Biochemist: The target is the ATP synthase F1 complex delta/epsilon subunit N-terminal domain-containing protein from the Parcubacteria group.

Its sequence is: MRVSIHSIQSTLFEGEAEKVIAATPLGQMTVLDHHMPLISRLNGPVVTLAQKNGAQSDIPLAGGFLEVRPGSRVVILAEV

The starting nanobody, numbered sequentially along its chain, is: QWQLVESGGGLVQAGGSLRLSCTASGFTVSDVYAAWYRQTAGNEREWVAFIYITDSTNYAKSVKGRFTISRDNAKNTVYLQMNSLKPEDTAVYYCATWRLNRDRRRFKTYWGQGTPVTVSS

Predicted complex (target, then binder):
Amino acid sequence: MRVSIHSIQSTLFEGEAEKVIAATPLGQMTVLDHHMPLISRLNGPVVTLAQKNGAQSDIPLAGGFLEVRPGSRVVILAEV
Amino acid sequence: QWQLVESGGGLVQAGGSLRLSCTASGFTVSDVYAAWYRQTAGNEREWVAFIYITDSTNYAKSVKGRFTISRDNAKNTVYLQMNSLKPEDTAVYYCATWRLNRDRRRFKTYWGQGTPVTVSS
């Protein structure tokens, strides 16, 4: 799925991931390909991006919002 | 060149305390996000404590109230004060920071080599 992460000042990440793992006020959330559309508030300190090969990277943020859009697109607006 | 070096790990009895240090070179610790992660055998690294550029902090549930992350800008060092240690805190502890490459629009993660901590029962 396509993932983009933006702050007010810049784009923090743009690329592909198999999984997006983030903390929300209701607990940890995992977004996979073909996830239903949603909008969620995020808690920090990171969003984790996982690849099919098992590689993971953490993108730091203090908070923000995650939107799952149609077409397997995930957009994150990050507070830093 | 950005580098991080951890120290202060060792063997401690349950209920004891340790302070880990992460000394930075090539950058100023007050200008970056910093975090402590830990890793047990056969598992992925997990974050335990995080400090933002604003000095706000965040902790994993399993360590909240027991661990404190802080910075000493004069020594260019990030600390993790670990109190009331439990056997489940046994891990290799890593410090991490992030550098934004604005031309590439990606964070790059920098890791230290790790410092082992063993908490005996």
């Amino acid at each position: 799925m396509r993932v983009s992460i933006h702050s007010i000042q810049s784009t923090l990440f743009e690329g592909e991931a198999e999984k997006v793992i983030a903390a929300t006020p209701l607990g940890q959330m995992t977004v996979l390909d073909h996830h239903m559309p949603l909008i969620s508030r995020l808690n920090g300190p990171v969003v984790t991006l996982a690849q099919k090969n098992g590689a993971q990277s953490d993108i730091p943020l203090a908070g923000g919002f995650l939107e799952v859009r149609p077409g397997s697109r995930v957009v994150i607006l990050a507070e830093v | 060149q950005w580098q991080l070096v951890e120290s202060g790990g060792g063997l401690v009895q349950a209920g004891g305390s340790l302070r880990l240090s992460c000394t930075a070179s090539g950058f100023t610790v007050s200008d970056v996000y910093a975090a402590w992660y830990r890793q047990t055998a056969g598992n992925e690294r997990e974050w335990v404590a995080f400090i933002y550029i604003t000095d706000s902090t965040n902790y994993a549930k399993s360590v909240k109230g027991r661990f404190t992350i802080s910075r000493d800008n004069a020594k260019n060092t990030v600390y993790l004060q670990m109190n009331s240690l439990k056997p489940e805190d046994t891990a290799v502890y890593y410090c991490a920071t992030w550098r934004l490459n604005r031309d590439r629009r990606r964070f790059k993660t920098y890791w230290g080599q790790g410092t082992p901590v063993t908490v005996s029962s």

Structural biologist: Every structure here is a computed model, and every binding outcome is a prediction rather than a measurement.

Biochemist: The binder's Tyr33, in CDR1, rests against target Pro60 and Val80. Could Tyr33Leu cost the binder some of its grip?

Structural biologist: Yes, the predicted grip loosens. The variant has no reliable pose, but a branched leucine may be a poor substitute for a flat ring here. The starting design remains our baseline, the best so far.

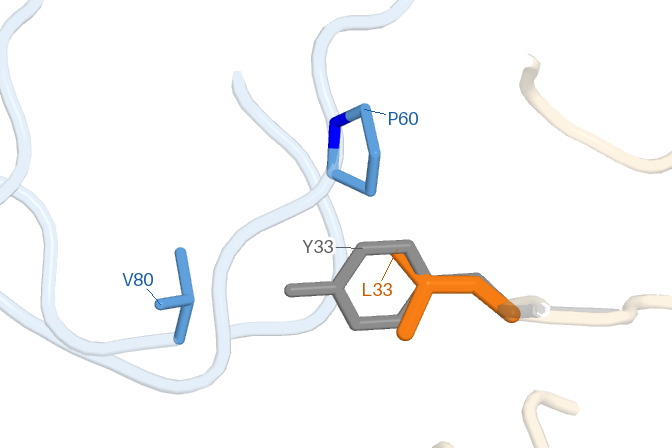
Tyr33Leu is overlaid on the baseline pose, with the old side chain gray, the new one orange, and target Pro60 and Val80 blue. Only one of the repeated predictions is pictured each time, with dashes for its possible hydrogen bonds; the description keeps to bonds found in a majority of the models.

Biochemist: Phe50, in CDR2, touches target Pro45, Val46 and Pro60. Is binding up, down or flat after Phe50Trp?

Structural biologist: Down, by prediction. The binder's placement becomes uncertain, possibly because the larger indole crowds this nonpolar patch.

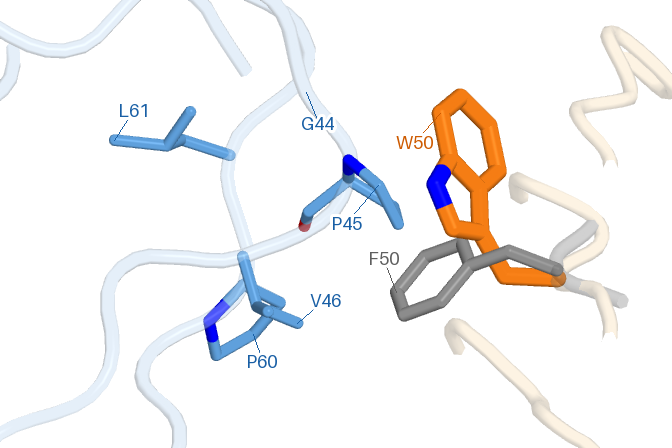
Phe50Trp is overlaid on the baseline pose beside target Pro45, Val46 and Pro60.

Biochemist: Arg105, in CDR3, lies against target Thr11 and shares a backbone hydrogen bond with Phe13. If Arg105Val were made, would binding suffer?

Structural biologist: Yes, it is expected to suffer, and no dependable pose emerges. Valine retains the backbone groups, so arginine's length or charge probably matters.

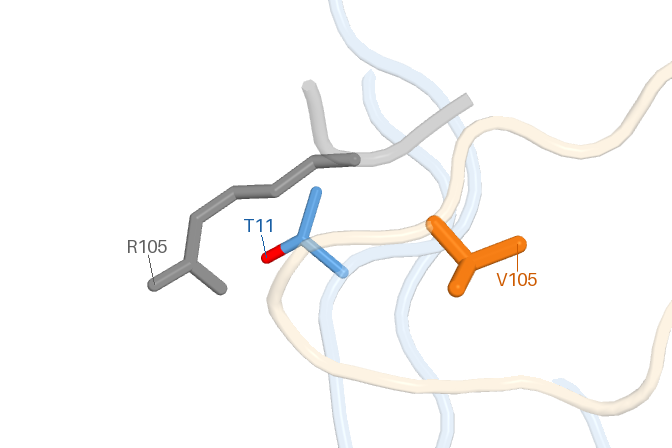
Arg105Val is overlaid on the baseline pose near target Thr11.

Biochemist: Leu100, also in CDR3, meets target Leu12. Does Leu100Gly sacrifice binding strength?

Structural biologist: Yes, predicted strength falls. The new contacts are uncertain, but glycine has no side chain to cover Leu12 and may also make the loop floppier.

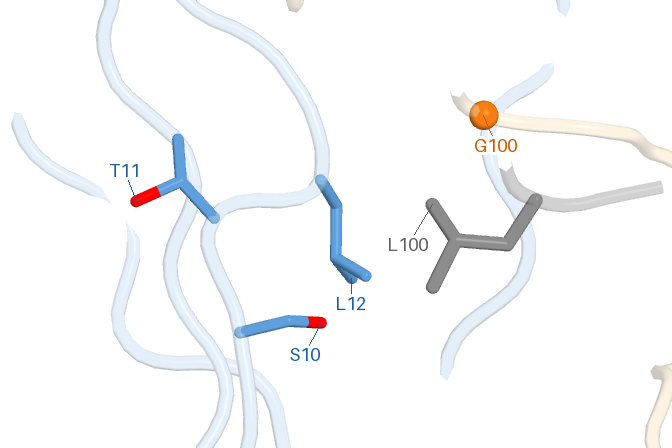
Leu100Gly is shown with target Ser10, Thr11 and Leu12.

Biochemist: Tyr52, in CDR2, contacts target Pro45 and Ala62. After Tyr52Phe, how well does the nanobody bind?

Structural biologist: Probably less well, according to the model, which cannot place it with confidence. Only the hydroxyl is removed, and the baseline's packing contacts don't explain why that matters.

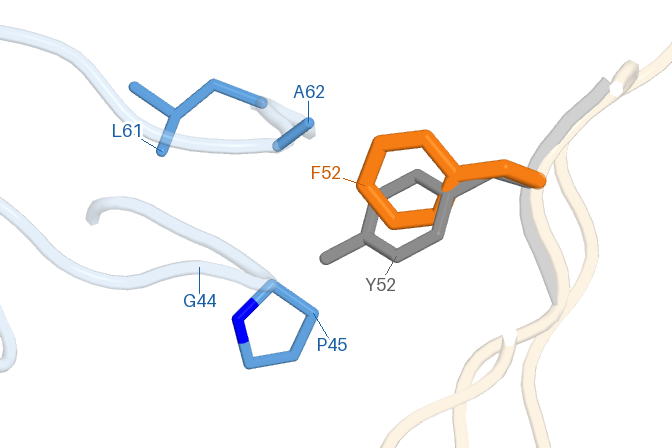
Tyr52Phe is overlaid on the baseline pose beside target Pro45, Leu61 and Ala62.

Biochemist: Tyr52Val replaces that same ring against target Pro45 and Ala62. Does this variant show enhanced affinity over the baseline?

Structural biologist: No, predicted affinity is diminished, again without a trustworthy pose. Both replacements lack the hydroxyl, which suggests that nonpolar bulk alone is insufficient here.

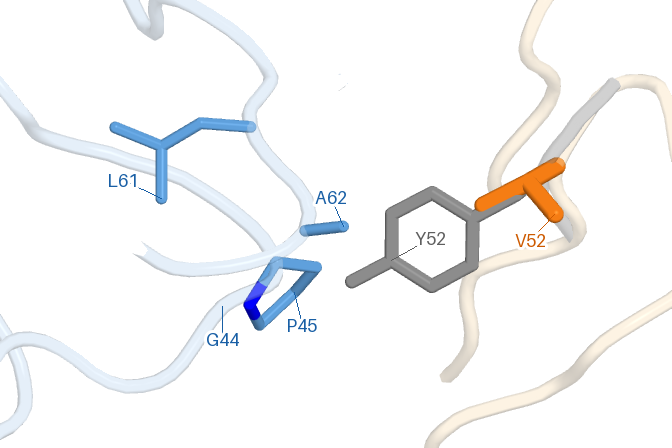
Tyr52Val is overlaid on the baseline pose beside target Pro45, Leu61 and Ala62.

Biochemist: Trp98, in CDR3, hydrogen-bonds to the backbone of target Asp58 and leans on Pro60. Could Trp98Phe weaken the grip?

Structural biologist: Yes, the modelled grip loosens. The pose is unresolved, but phenylalanine lacks the indole NH that donates the hydrogen bond, a likely cost along with its smaller ring surface.

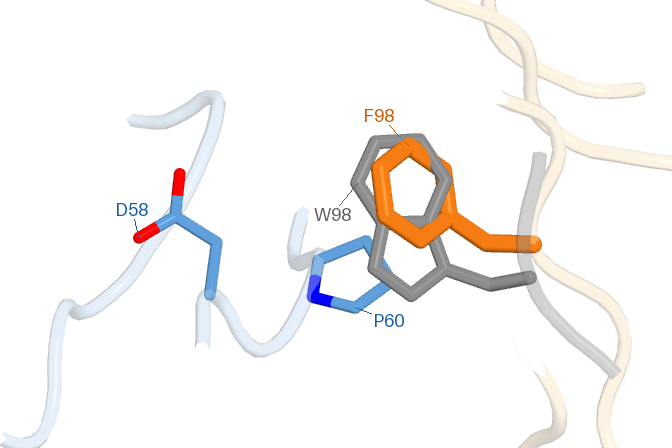
Trp98Phe is overlaid on the baseline pose near target Asp58 and Pro60.

Biochemist: Phe107, in CDR3, sits against target Leu12, Ile59 and Pro60. Up, down or flat after Phe107Met?

Structural biologist: Up, in the prediction, so Met107 joins the baseline. It keeps those contacts and adds a backbone-to-backbone hydrogen bond with target Leu12, although the binder's framework Glu44 loses its hydrogen bond to target Gln56. Flexible methionine may fill the nonpolar site while letting the backbones draw closer.

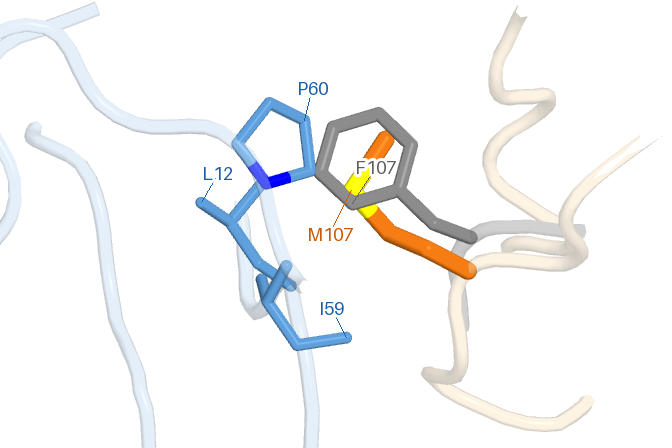
Phe107Met is shown with target Leu12, Ile59 and Pro60.

Biochemist: In this baseline, binder Tyr52 touches target Leu61 as well as Pro45 and Ala62. If Tyr52Phe were made now, would binding suffer?

Structural biologist: Yes, predicted binding suffers badly, with no convincing pose. The hydroxyl seems important in both backgrounds, perhaps as a partner for nearby target backbone groups.

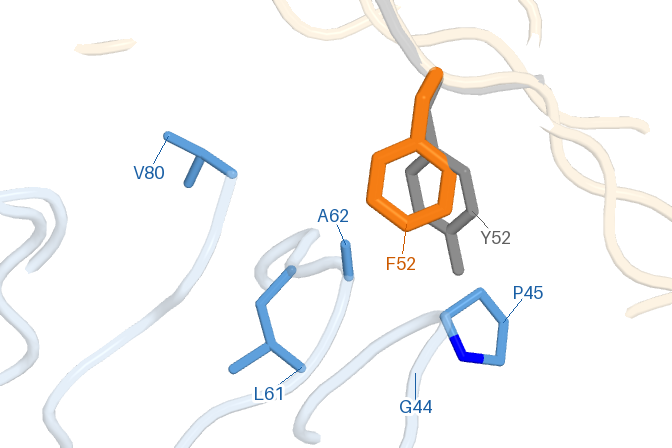
Tyr52Phe is overlaid on the baseline pose near target Pro45, Leu61, Ala62 and Val80.

Biochemist: Arg106, in CDR3, lies against target Phe13. Does Arg106Met sacrifice strength?

Structural biologist: Yes, a great deal of predicted strength, and the placement is too uncertain to read contacts. Methionine is long but nonpolar, so this position may need a polar end.

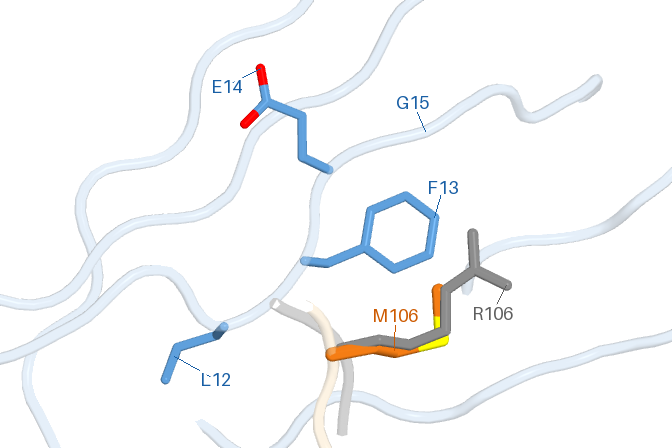
Arg106Met is shown with target Leu12, Phe13, Glu14 and Gly15.

Biochemist: Binder Tyr33 still rests on target Pro60 and Val80. After Tyr33His, how well does the nanobody bind?

Structural biologist: Probably far better, the model says, and His33 is carried forward. It touches the same residues. Elsewhere, binder Tyr52 gains a hydrogen bond to the backbone of target Pro45, binder Arg105 gains contact with target Glu14, and binder Met107 loses contact with target Pro60. A smaller ring may let the interface settle while keeping the flat face that leucine lacks.

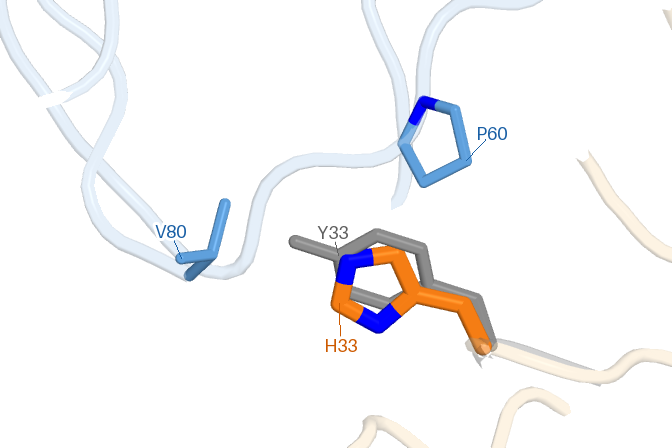
Tyr33His is shown with target Pro60 and Val80.

Biochemist: Thr57, in CDR2, makes no consistent contact with the target. Does Thr57Leu enhance affinity over the baseline?

Structural biologist: Yes, computed affinity is enhanced, and Leu57 is kept. It has no consistent contact either, but binder Thr54 now meets target Val80. The effect may be indirect, through the shape of CDR2.

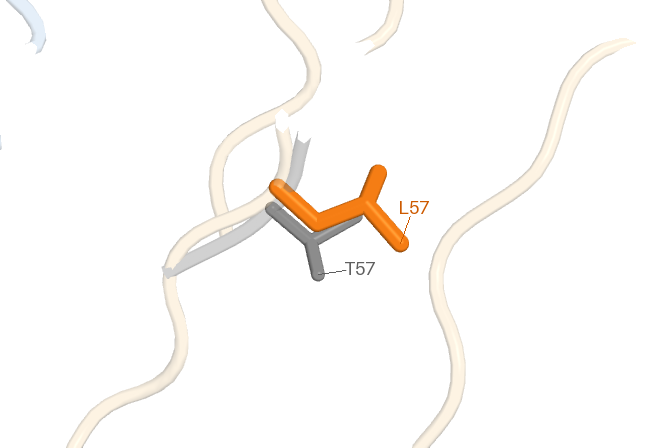
Thr57Leu is shown with no target residue close enough to be drawn.

Biochemist: Binder Arg105 now touches target Thr11 and Glu14, making both a backbone hydrogen bond and a salt bridge with Glu14. Could Arg105Gly cost some grip?

Structural biologist: Yes, the grip is predicted to loosen. Glycine makes only a backbone hydrogen bond, with target Phe13. Backbone pairing apparently cannot make up for the lost packing and charge attraction.

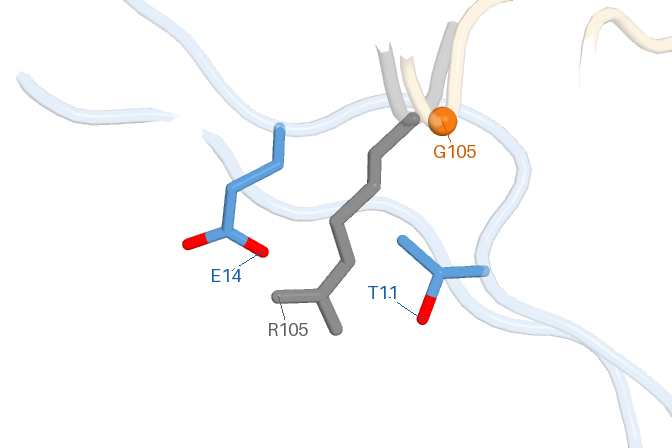
Arg105Gly is shown with target Thr11 and Glu14.

Biochemist: Thr54, in CDR2, has that contact with target Val80. Is binding up, down or flat after Thr54Leu?

Structural biologist: Down, as modelled. Leucine only grazes Val80 despite being larger and more hydrophobic, so compact threonine probably fits this part of the loop better.

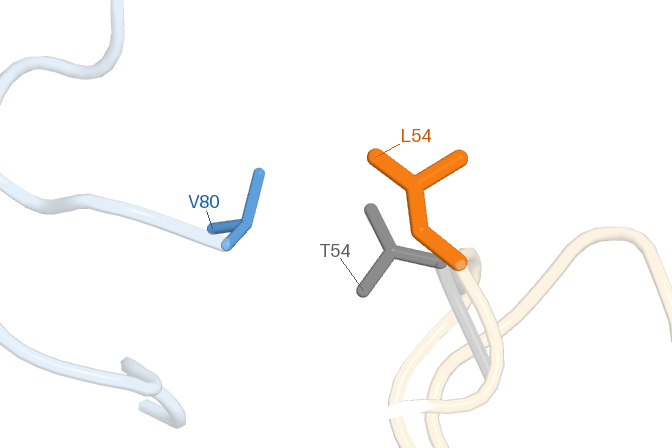
Thr54Leu is shown with target Val80.

Biochemist: Arg105Glu reverses the charge of the binder residue that touches target Thr11 and pairs with Glu14. Would binding suffer?

Structural biologist: Yes, predicted binding suffers. Glutamate keeps the Thr11 contact but loses every interaction with Glu14, plausibly because the two negative charges repel.

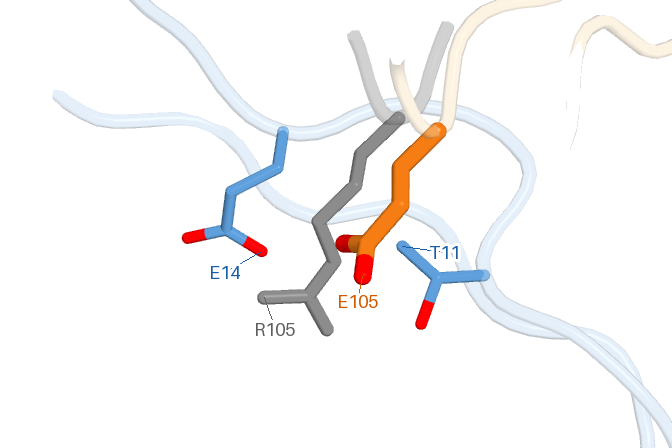
Arg105Glu is shown with target Thr11 and Glu14.

Biochemist: Binder Leu100 still covers target Leu12. Does Leu100Arg sacrifice strength?

Structural biologist: Yes, computed strength drops. Arginine contacts target Ser10 instead. Together with the glycine variant, this suggests that the position's job is hydrophobic contact with Leu12.

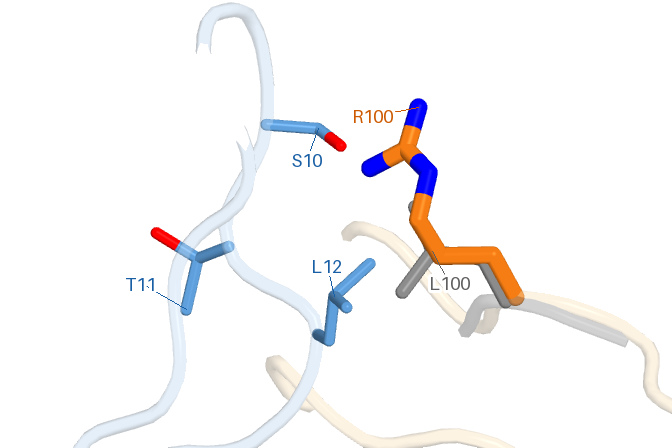
Leu100Arg is shown with target Ser10, Thr11 and Leu12.

Biochemist: Binder Phe50 still spans target Pro45, Val46 and Pro60. After Phe50Met, how well does the nanobody bind?

Structural biologist: Probably about as well, by prediction, so the baseline keeps Phe50. Methionine reaches both prolines but not Val46, and binder Tyr52 and Asn58 stop packing against target Pro45. A pliable nonpolar chain seems adequate where tryptophan may be too bulky.

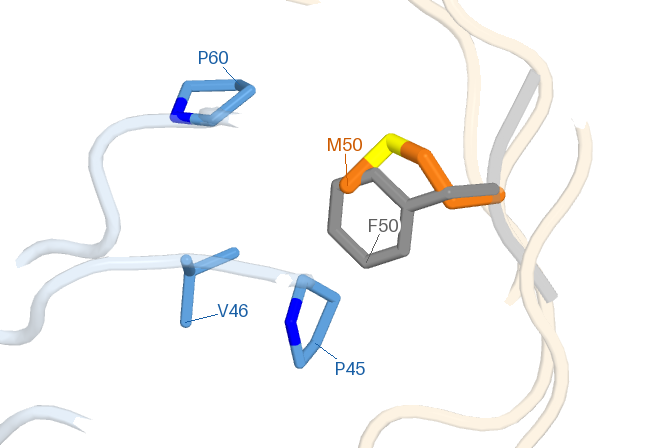
Phe50Met is shown with target Pro45, Val46 and Pro60.

Biochemist: Binder Arg106 now hydrogen-bonds to the backbone of target Glu14 besides touching Phe13. Does Arg106Asn enhance affinity?

Structural biologist: No, predicted affinity is comparable, and Arg106 stays. Asparagine merely brushes target Leu12 and Phe13, so contacts don't explain the tolerance. Polarity may distinguish it from methionine, though that variant comes from an earlier baseline.

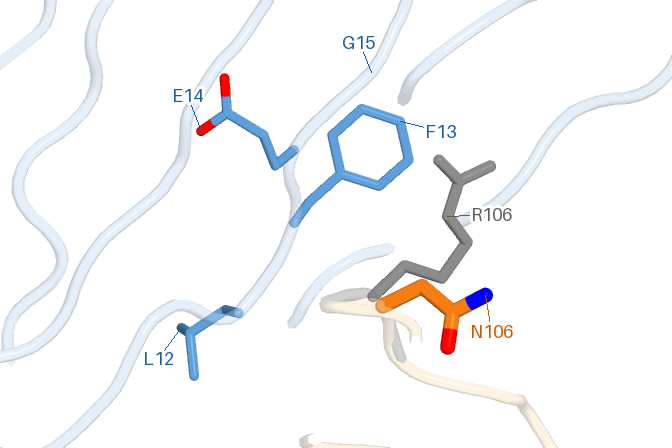
Arg106Asn is shown with target Leu12, Phe13, Glu14 and Gly15.

Biochemist: The binder's Asn58, in CDR2, sits against target Pro45. Could Asn58Ala cost some grip?

Structural biologist: Yes, the predicted grip loosens sharply. Alanine scarcely reaches Pro45, and binder Thr54 loses its contact with target Val80. Asparagine may help hold the wider CDR2 loop in place.

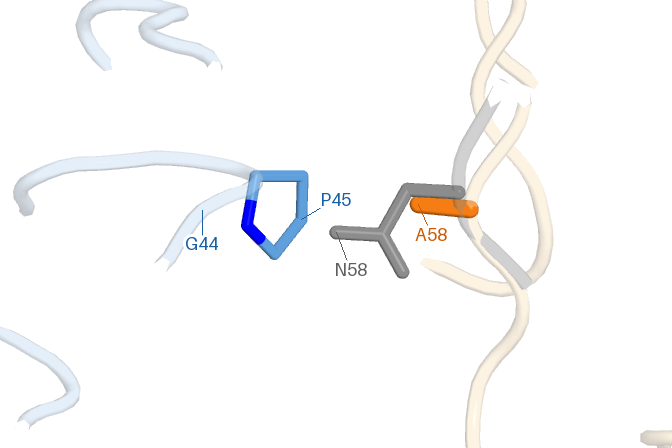
Asn58Ala is shown with target Gly44 and Pro45.

Biochemist: Which design ranks best overall?

Structural biologist: The one combining Phe107Met, Tyr33His and Thr57Leu, which has a confidently modelled interface and is predicted to bind far better than the start.

Its sequence is: QWQLVESGGGLVQAGGSLRLSCTASGFTVSDVHAAWYRQTAGNEREWVAFIYITDSLNYAKSVKGRFTISRDNAKNTVYLQMNSLKPEDTAVYYCATWRLNRDRRRMKTYWGQGTPVTVSS

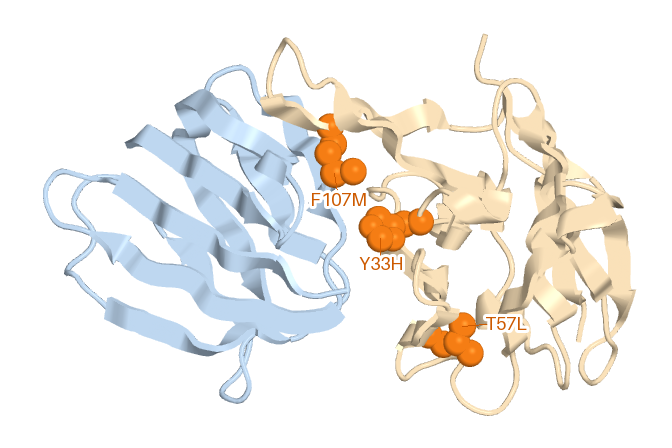
The whole final complex is shown with the target pale blue, the binder pale orange, and the side chains of binder His33, Leu57 and Met107 as orange spheres.

Biochemist: What does this target want from a binder?

Structural biologist: The predictions favor closely fitted packing around target Pro45, Pro60 and Val80, supported by hydrogen bonds to the target's backbone. On the binder, that means a small ring, histidine, at 33, phenylalanine or methionine at 50, compact threonine at 54 and asparagine at 58. Tyr52 and Trp98 each combine a ring with a hydrogen-bonding group: in the final model, Tyr52 bonds to the backbone of target Pro45 and Leu61, and Trp98 to that of target Asp58. Leucine at binder position 57 seems to help indirectly. Framework Tyr37 and Trp47 also contact target Asp58 and Pro45, respectively, but no variant tests them.

Along the target strand from Thr11 to Glu14, the predictions favor a CDR3 that pairs backbone to backbone, covers target Leu12 with nonpolar Leu100 and flexible Met107, and offers positive Arg105 to target Glu14. Binder position 106 accepts either arginine or asparagine.

They disfavor leucine at binder positions 33 and 54, tryptophan at 50, alanine at 58 and methionine at 106. They also weigh against removing the hydrogen-bonding groups at 52 and 98, the hydrophobic side chain at 100, or the long, positively charged side chain at 105.